Reading the interface between a minibinder and ThiS

The starting design is an 88-residue helical minibinder that rests two helices and their neighboring loops against ThiS, a bacterial sulfur carrier protein. The structures and outcomes described here are computational predictions, judged at the interface, and none has been measured.

Target sequence: MTLTINGEKKSFEKTSLNIRNLLELLDLPLDHIAVELNRSIIPKSQFAETPLADEDVIEIVRFVGGGKSSPSGQLII

Starting design: SKEEEFERLYEKFGFKKELKELGYSEKEIEAFKEFLMFAYLQGFGEEKLEEIHKTLKKFKKEVIKKNGGKLTKKKPKISLFSFIRKNQ

Predicted structure:
Amino acid sequence: MTLTINGEKKSFEKTSLNIRNLLELLDLPLDHIAVELNRSIIPKSQFAETPLADEDVIEIVRFVGGGKSSPSGQLII
Amino acid sequence: SKEEEFERLYEKFGFKKELKELGYSEKEIEAFKEFLMFAYLQGFGEEKLEEIHKTLKKFKKEVIKKNGGKLTKKKPKISLFSFIRKNQ
Repeated sequence: MTLTINGEKKSFEKTSLNIRNLLELLDLPLDHIAVELNRSIIPKSQFAETPLADEDVIEIVRFVGGGKSSPSGQLII
Repeated sequence: SKEEEFERLYEKFGFKKELKELGYSEKEIEAFKEFLMFAYLQGFGEEKLEEIHKTLKKFKKEVIKKNGGKLTKKKPKISLFSFIRKNQ
């Protein structure tokens, strides 16, 4: 299965993925993430029930907390 | 409390109104709000929320331009998250 993730194509041997499986494969934390699938914003409660198809376009936005030098935190793509 | 601060800023900037006008569903709007709230509780300041608000307004203008000068009840033909990513 081939997906476009944040503008980059990635191929996976698995033929059955959902958003939660994808995030786990990418080693991404679930609590700090917003996901857009084909321009639709998907609630976290639906990640595991939202199947992915070949050629799907996924945009992932997450943040990291602030440190001493950057207390406001940052969005990371 | 920080939750109360977030709610005030969220309403002040009008995030819900802007997303409704763009054609996002109630579920989509709530998902985005929960992400913003979590980010705020973990270290976002008011300045970062204001930056995201300004980016959302620019996105709205781009959506209007691509729709021939009108907003529709359909979700945008361009990705909000891609737009945010490119403007951060």

The binder's third helix lays Phe35 across target His32, Ile33, Ala34 and Val61, and the loop after it reaches the target's C-terminal tail. From the fifth helix, binder Phe81 covers the strand carrying target Ala34 to Glu36, while Arg85 forms a salt bridge with target Glu59. Each candidate edits the binder and is compared with the parent sequence, the best design up to that point.

What does Ser82Ala do, at a serine that rests against target Glu59? Predicted affinity is essentially unchanged, and the parent sequence stays. Alanine makes the same contact, so the hydroxyl appears to add little.

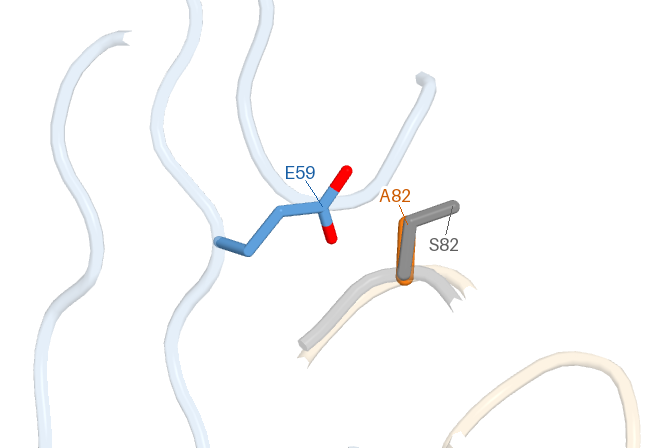
Ser82Ala beside target Glu59, with the old side chain gray, the new one orange and target residues blue. Throughout, dashed lines are the polar contacts of just the one model drawn; a bond that most other predictions lack is treated as absent in the text.

Loop residue Phe44 touches target Phe63, Gly73, Gln74 and Leu75. How does Phe44Ile compare? It is predicted to boost binding and is carried forward. Isoleucine retains only the Phe63 contact, so the number of neighbors does not explain the gain. A compact, branched hydrophobic group may simply fit better.

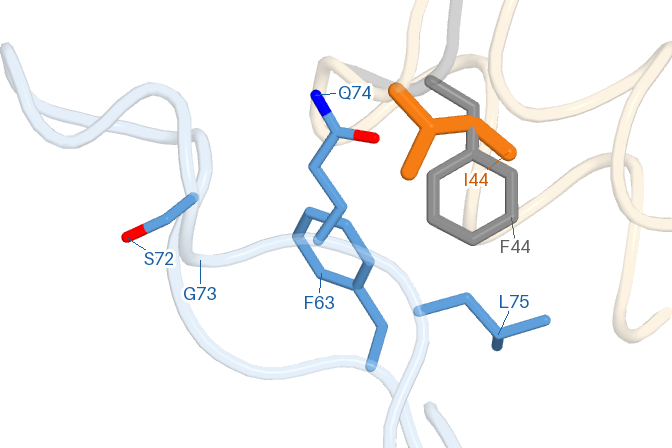
Phe44Ile with target Phe63 and Ser72 to Leu75.

Phe81 covers target Ala34, Val35, Glu36, Ile41, Glu59 and Val61. What follows from Phe81Leu? Predicted binding holds level, and the edit is not kept. Leucine loses Ile41 but preserves the rest, including a backbone hydrogen bond to Glu36, which suggests that an aromatic ring is optional here.

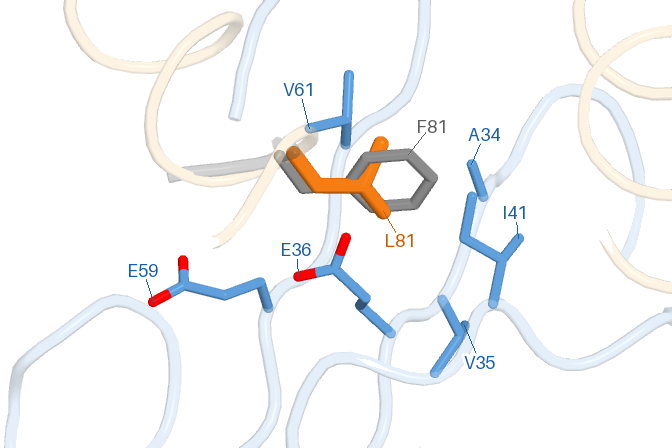
Phe81Leu with target Ala34 to Glu36, Ile41, Glu59 and Val61.

Tyr24 leans on target Ile41, Lys48 grazes target Gln74 and Leu75, and Lys77 grazes target Arg39. What about Tyr24Pro/Lys48Leu/Lys77Glu? This candidate is expected to be a much weaker binder. Leu48 reaches target Phe63 and Glu77 makes a backbone hydrogen bond to Arg39, but Pro24 has no lasting contact and binder Leu80 loses its backbone bond to target Glu36. Those losses may matter, though no edit can be blamed individually.

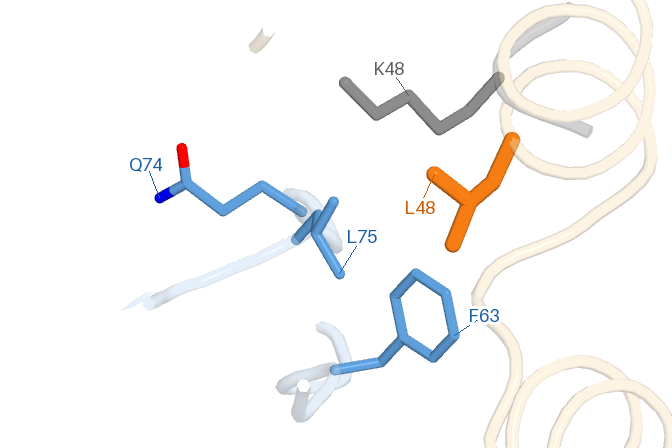
Lys48Leu with target Phe63, Gln74 and Leu75.

How does Ile44Ser affect the loop position that sits against target Phe63? Predicted affinity falls, so isoleucine stays. Serine leaves Phe63 for target Ser72, and is probably too small and polar to cover the aromatic ring.

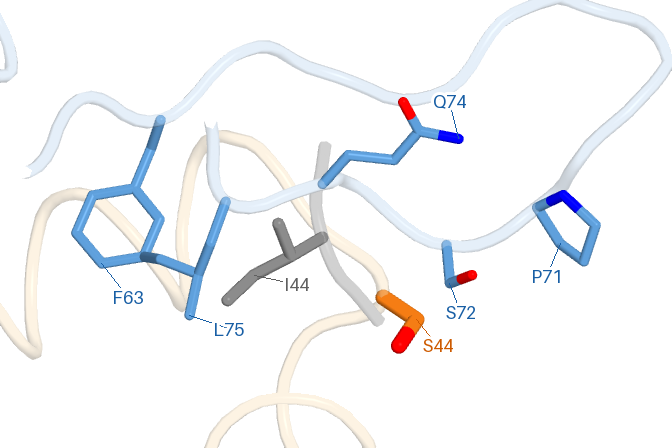
Ile44Ser with target Phe63, Pro71, Ser72, Gln74 and Leu75.

Ala31, on the third helix, meets target Pro43. What comes of Ala31Leu? It is predicted to destabilize the complex. Leucine touches both Pro43 and Ile41, while binder Tyr24 loses its own contact with Ile41. The larger side chain seems to crowd a spot that alanine already fills adequately.

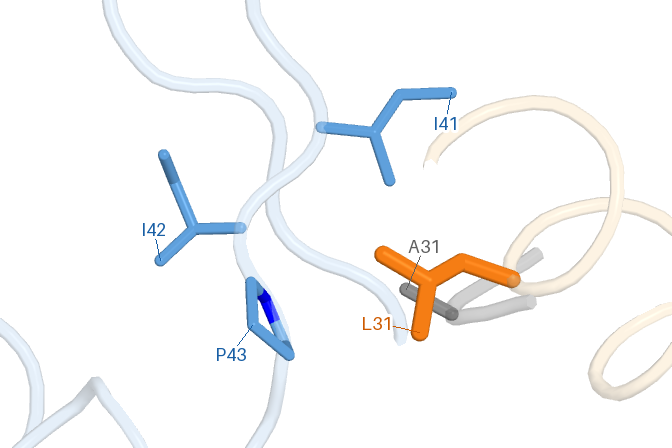
Ala31Leu with target Ile41, Ile42 and Pro43.

Phe38 only brushes target Asp31, His32 and Lys44, while Gln42 lies against target His32 and Phe63. Where does Phe38Glu/Gln42Ala lead? Predicted affinity rises, and this becomes the parent sequence. Glu38 forms a salt bridge with Lys44 and a hydrogen bond to the His32 backbone, and Ala42 still touches His32. Trading a poorly engaged ring for a complementary charge is a plausible explanation, but the two edits are not separated.

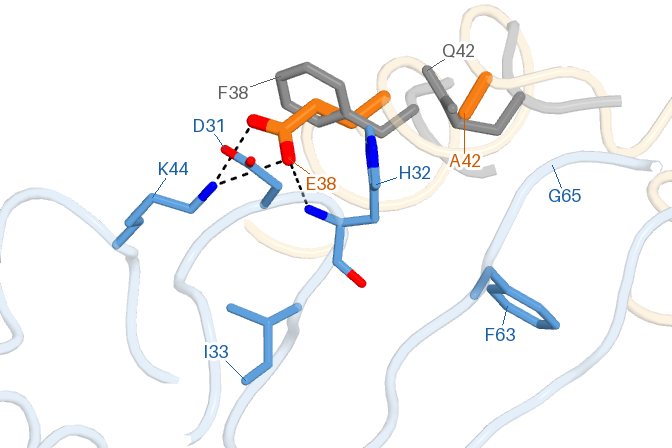
Phe38Glu/Gln42Ala with target Asp31 to Ile33, Lys44, Phe63 and Gly65.

Phe35 spans target His32, Ile33, Ala34, Val61 and Phe63, and Leu80 bonds through its backbone to target Glu36. How does Phe35Leu/Leu80Val fare? By the model, it is less likely to bind. Val80 keeps the backbone bond, but Leu35 falls short of Val61 and binder Ile44 loses target Phe63. Thinner hydrophobic coverage is a likely cause, although valine may contribute.

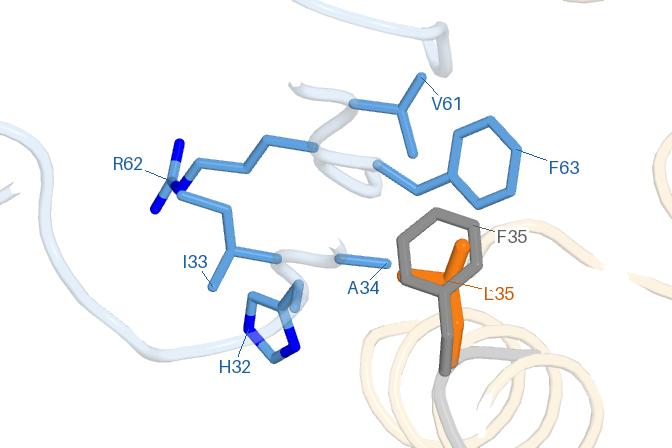
Phe35Leu with target His32 to Ala34 and Val61 to Phe63.

Glu28 touches target Ile41 and hydrogen-bonds to its backbone, while Phe35 and Phe81 share target Ala34 and Val61. What happens with Glu28Lys/Phe35Leu/Phe81Met? It is predicted to diminish binding sharply. The binder cannot be placed reliably, so there are no new contacts to interpret. Altering three contact points together may leave too little to fix its position.

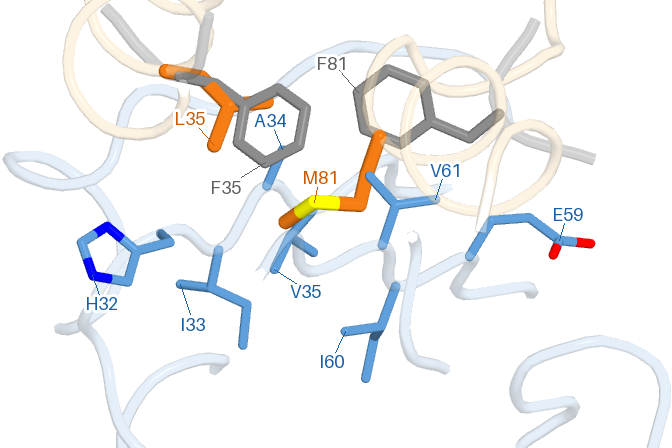
Phe81Met and Phe35Leu, overlaid on the parent sequence's pose, with target His32 to Val35 and Glu59 to Val61.

Lys48, on the fourth helix, now skims target Phe63 and Ser72. Does Lys48Glu make a difference? Predicted affinity hardly moves, and the parent sequence stands. Glutamate finds no consistent partner, so charge here seems to matter little.

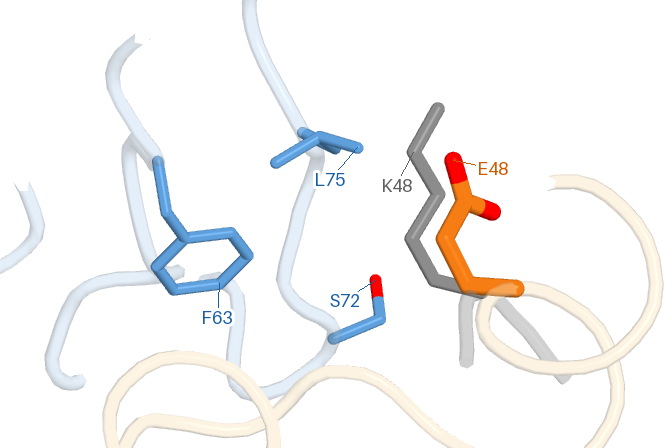
Lys48Glu with target Phe63, Ser72 and Leu75.

Phe81 still covers the target patch around Ala34 and Val61. How does Phe81Leu behave in the present parent sequence? Once more, predicted binding is about the same and the edit is set aside. Leucine again gives up target Ile41 while apparently covering enough of the strands.

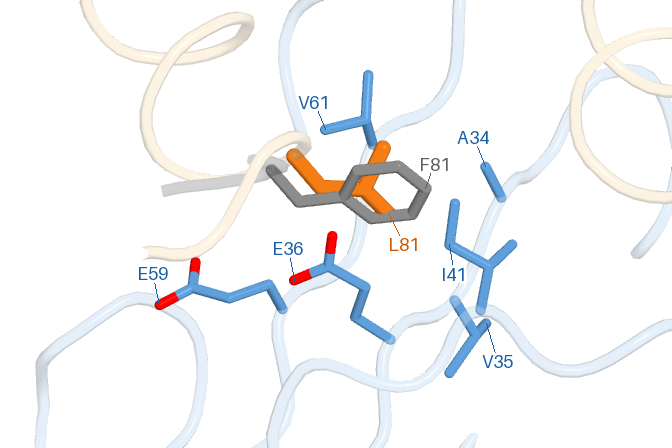
Phe81Leu with target Ala34 to Glu36, Ile41, Glu59 and Val61.

Ala39 touches target Phe63, Lys48 skims it, and Phe81 lies over the target's strands. What does Ala39Gly/Lys48Glu/Phe81Leu achieve? The combination is predicted to stabilize the complex, and all three edits are carried forward. Gly39 makes only faint contact with target His32 and Phe63, Leu81 holds target Ala34 to Glu36 and Val61, and both Glu48 and Ile44 now reach target Leu75. Since the other two edits are neutral alone, glycine may let the binder settle against the tail, but the gain could require the combination.

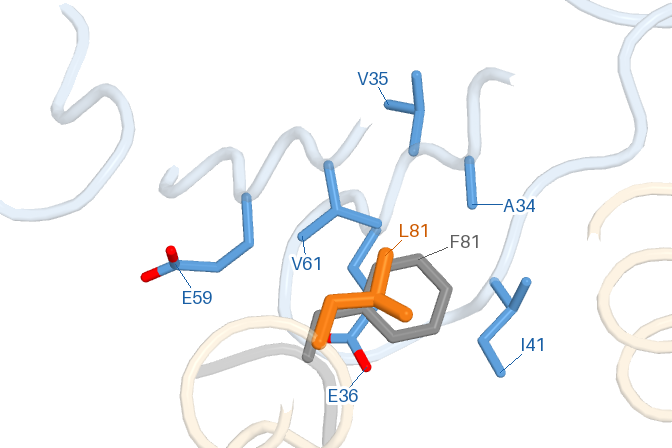
Phe81Leu with target Ala34 to Glu36, Ile41, Glu59 and Val61.

The binder's terminal Gln88 touches target Gln74 and Ile76 and hydrogen-bonds to the backbone of target Leu75 and Ile76. What is the effect of Gln88Tyr? A weaker binder is expected. Tyrosine keeps only the Ile76 contact, and binder Ile44, Glu48 and Ile52 all lose Leu75. Glutamine's hydrogen bonds probably help hold the tail where those residues can reach it.

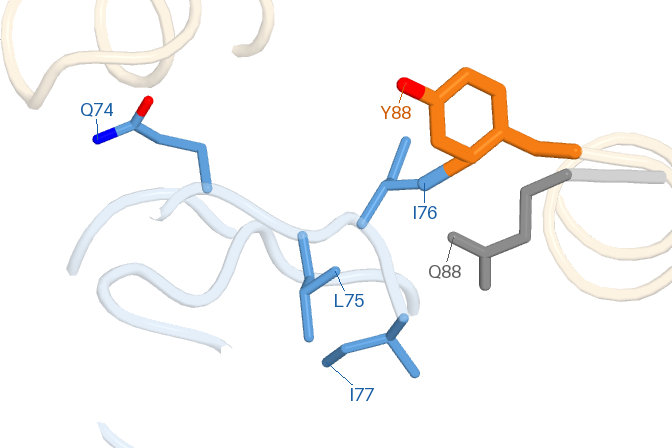
Gln88Tyr with target Gln74 to Ile77.

How does the patch under Phe35, formed by target His32 to Ala34, Val61 and Phe63, respond to Phe35Gln? Predicted affinity falls steeply. Glutamine hydrogen-bonds to the backbone of His32 and Ile33 but loses Val61. Binder Glu38 ends up near the like charge of target Asp31, and contacts with target Leu75 disappear. The new polar bonds apparently cannot replace a buried ring.

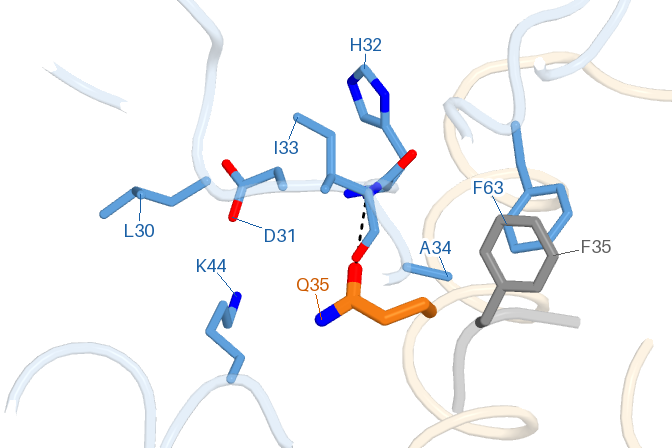
Phe35Gln with target Leu30 to Ala34, Lys44 and Phe63.

Lys75 hydrogen-bonds to target Ser40 and the Arg39 backbone, Leu80 to target Glu36, and Gln88 to the tail. What results from Lys75Met/Leu80Ile/Gln88Ala? It is predicted to diminish binding. Met75 touches the same residues without the bonds, and Ala88 scarcely reaches target Ile76. Ile80 keeps its bond and adds target Ile41, but binder Leu81 loses its bond to Glu36. The lost hydrogen bonds are a reasonable explanation, with each edit's share unknown.

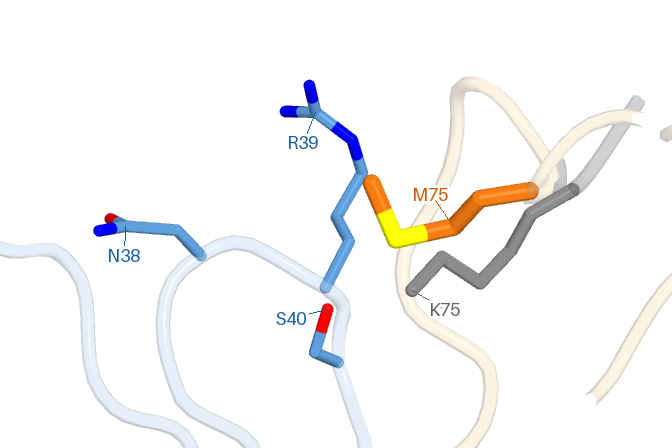
Lys75Met with target Asn38, Arg39 and Ser40.

Ile78 has only a glancing contact with target Arg39, and Leu81 covers target Ala34 to Glu36 and Val61. How does Ile78Thr/Leu81Phe compare? Predicted binding is comparable, so the parent sequence remains. Thr78 stays peripheral and Phe81 regains target Ile41 and Glu59, while binder Ile44 loses target Leu75. This fits the earlier impression that position 81 accepts either hydrophobic residue.

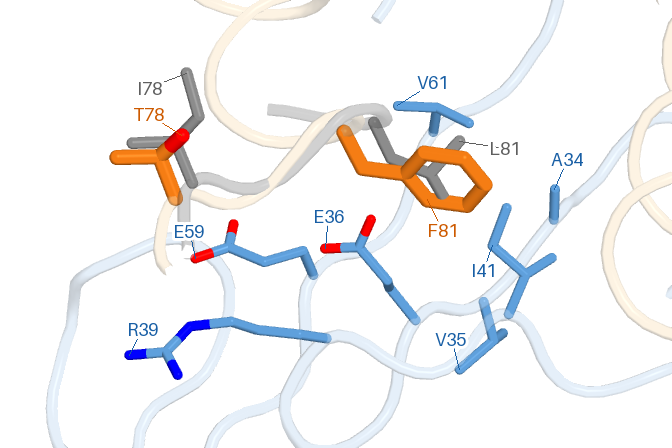
Leu81Phe and Ile78Thr with target Ala34 to Glu36, Arg39, Ile41, Glu59 and Val61.

Phe32 brushes target Ile41, Ile44 touches target Phe63 and Leu75, and Leu81 sits on the strands. What does Phe32Gln/Ile44Ala/Leu81Gln do? By the model, this candidate is far less likely to bind. Gln32 stays marginal, Ala44 retains only Phe63, and Gln81 touches only target Glu36, without the backbone bond. Stripping hydrophobic surface from several sites probably accounts for the drop, though the edits are not isolated.

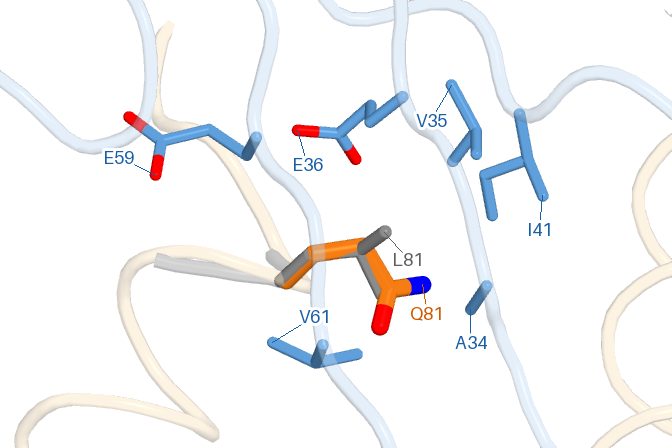
Leu81Gln with target Ala34 to Glu36, Ile41, Glu59 and Val61.

The best design overall carries Phe38Glu/Ala39Gly/Gln42Ala/Phe44Ile/Lys48Glu/Phe81Leu. It is expected to be a much stronger binder than the starting design, and its interface is predicted with confidence.

Final design: SKEEEFERLYEKFGFKKELKELGYSEKEIEAFKEFLMEGYLAGIGEEELEEIHKTLKKFKKEVIKKNGGKLTKKKPKISLLSFIRKNQ

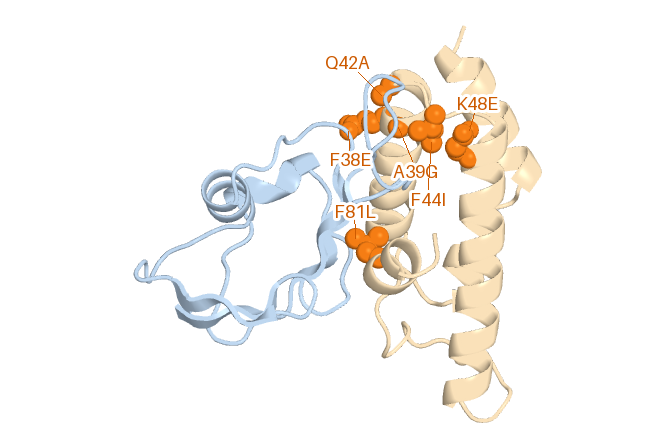
The whole final complex, with the target pale blue, the binder pale orange and the side chains that differ from the start as orange spheres.

For this target, the predictions favor a hydrophobic center. Binder position 35 does best with phenylalanine over target Ala34, Val61 and Phe63, position 81 takes leucine or phenylalanine on the neighboring strand surface, and position 44 suits isoleucine against target Phe63. Position 31 prefers small alanine beside target Pro43, and small residues at 39 and 42 are favored in combination with other edits.

Around that center, the favored designs keep well-matched polar contacts: Glu38 with target Lys44, Arg85 with target Glu59, Glu28 and Lys75 with the target's Arg39 to Ile41 loop, the backbone of positions 80 and 81 with target Glu36, and Gln88 with the tail. The predictions argue against polar side chains at 35, 44 and probably 81, extra bulk at 31, and trading the edge hydrogen bonds for hydrophobic contact.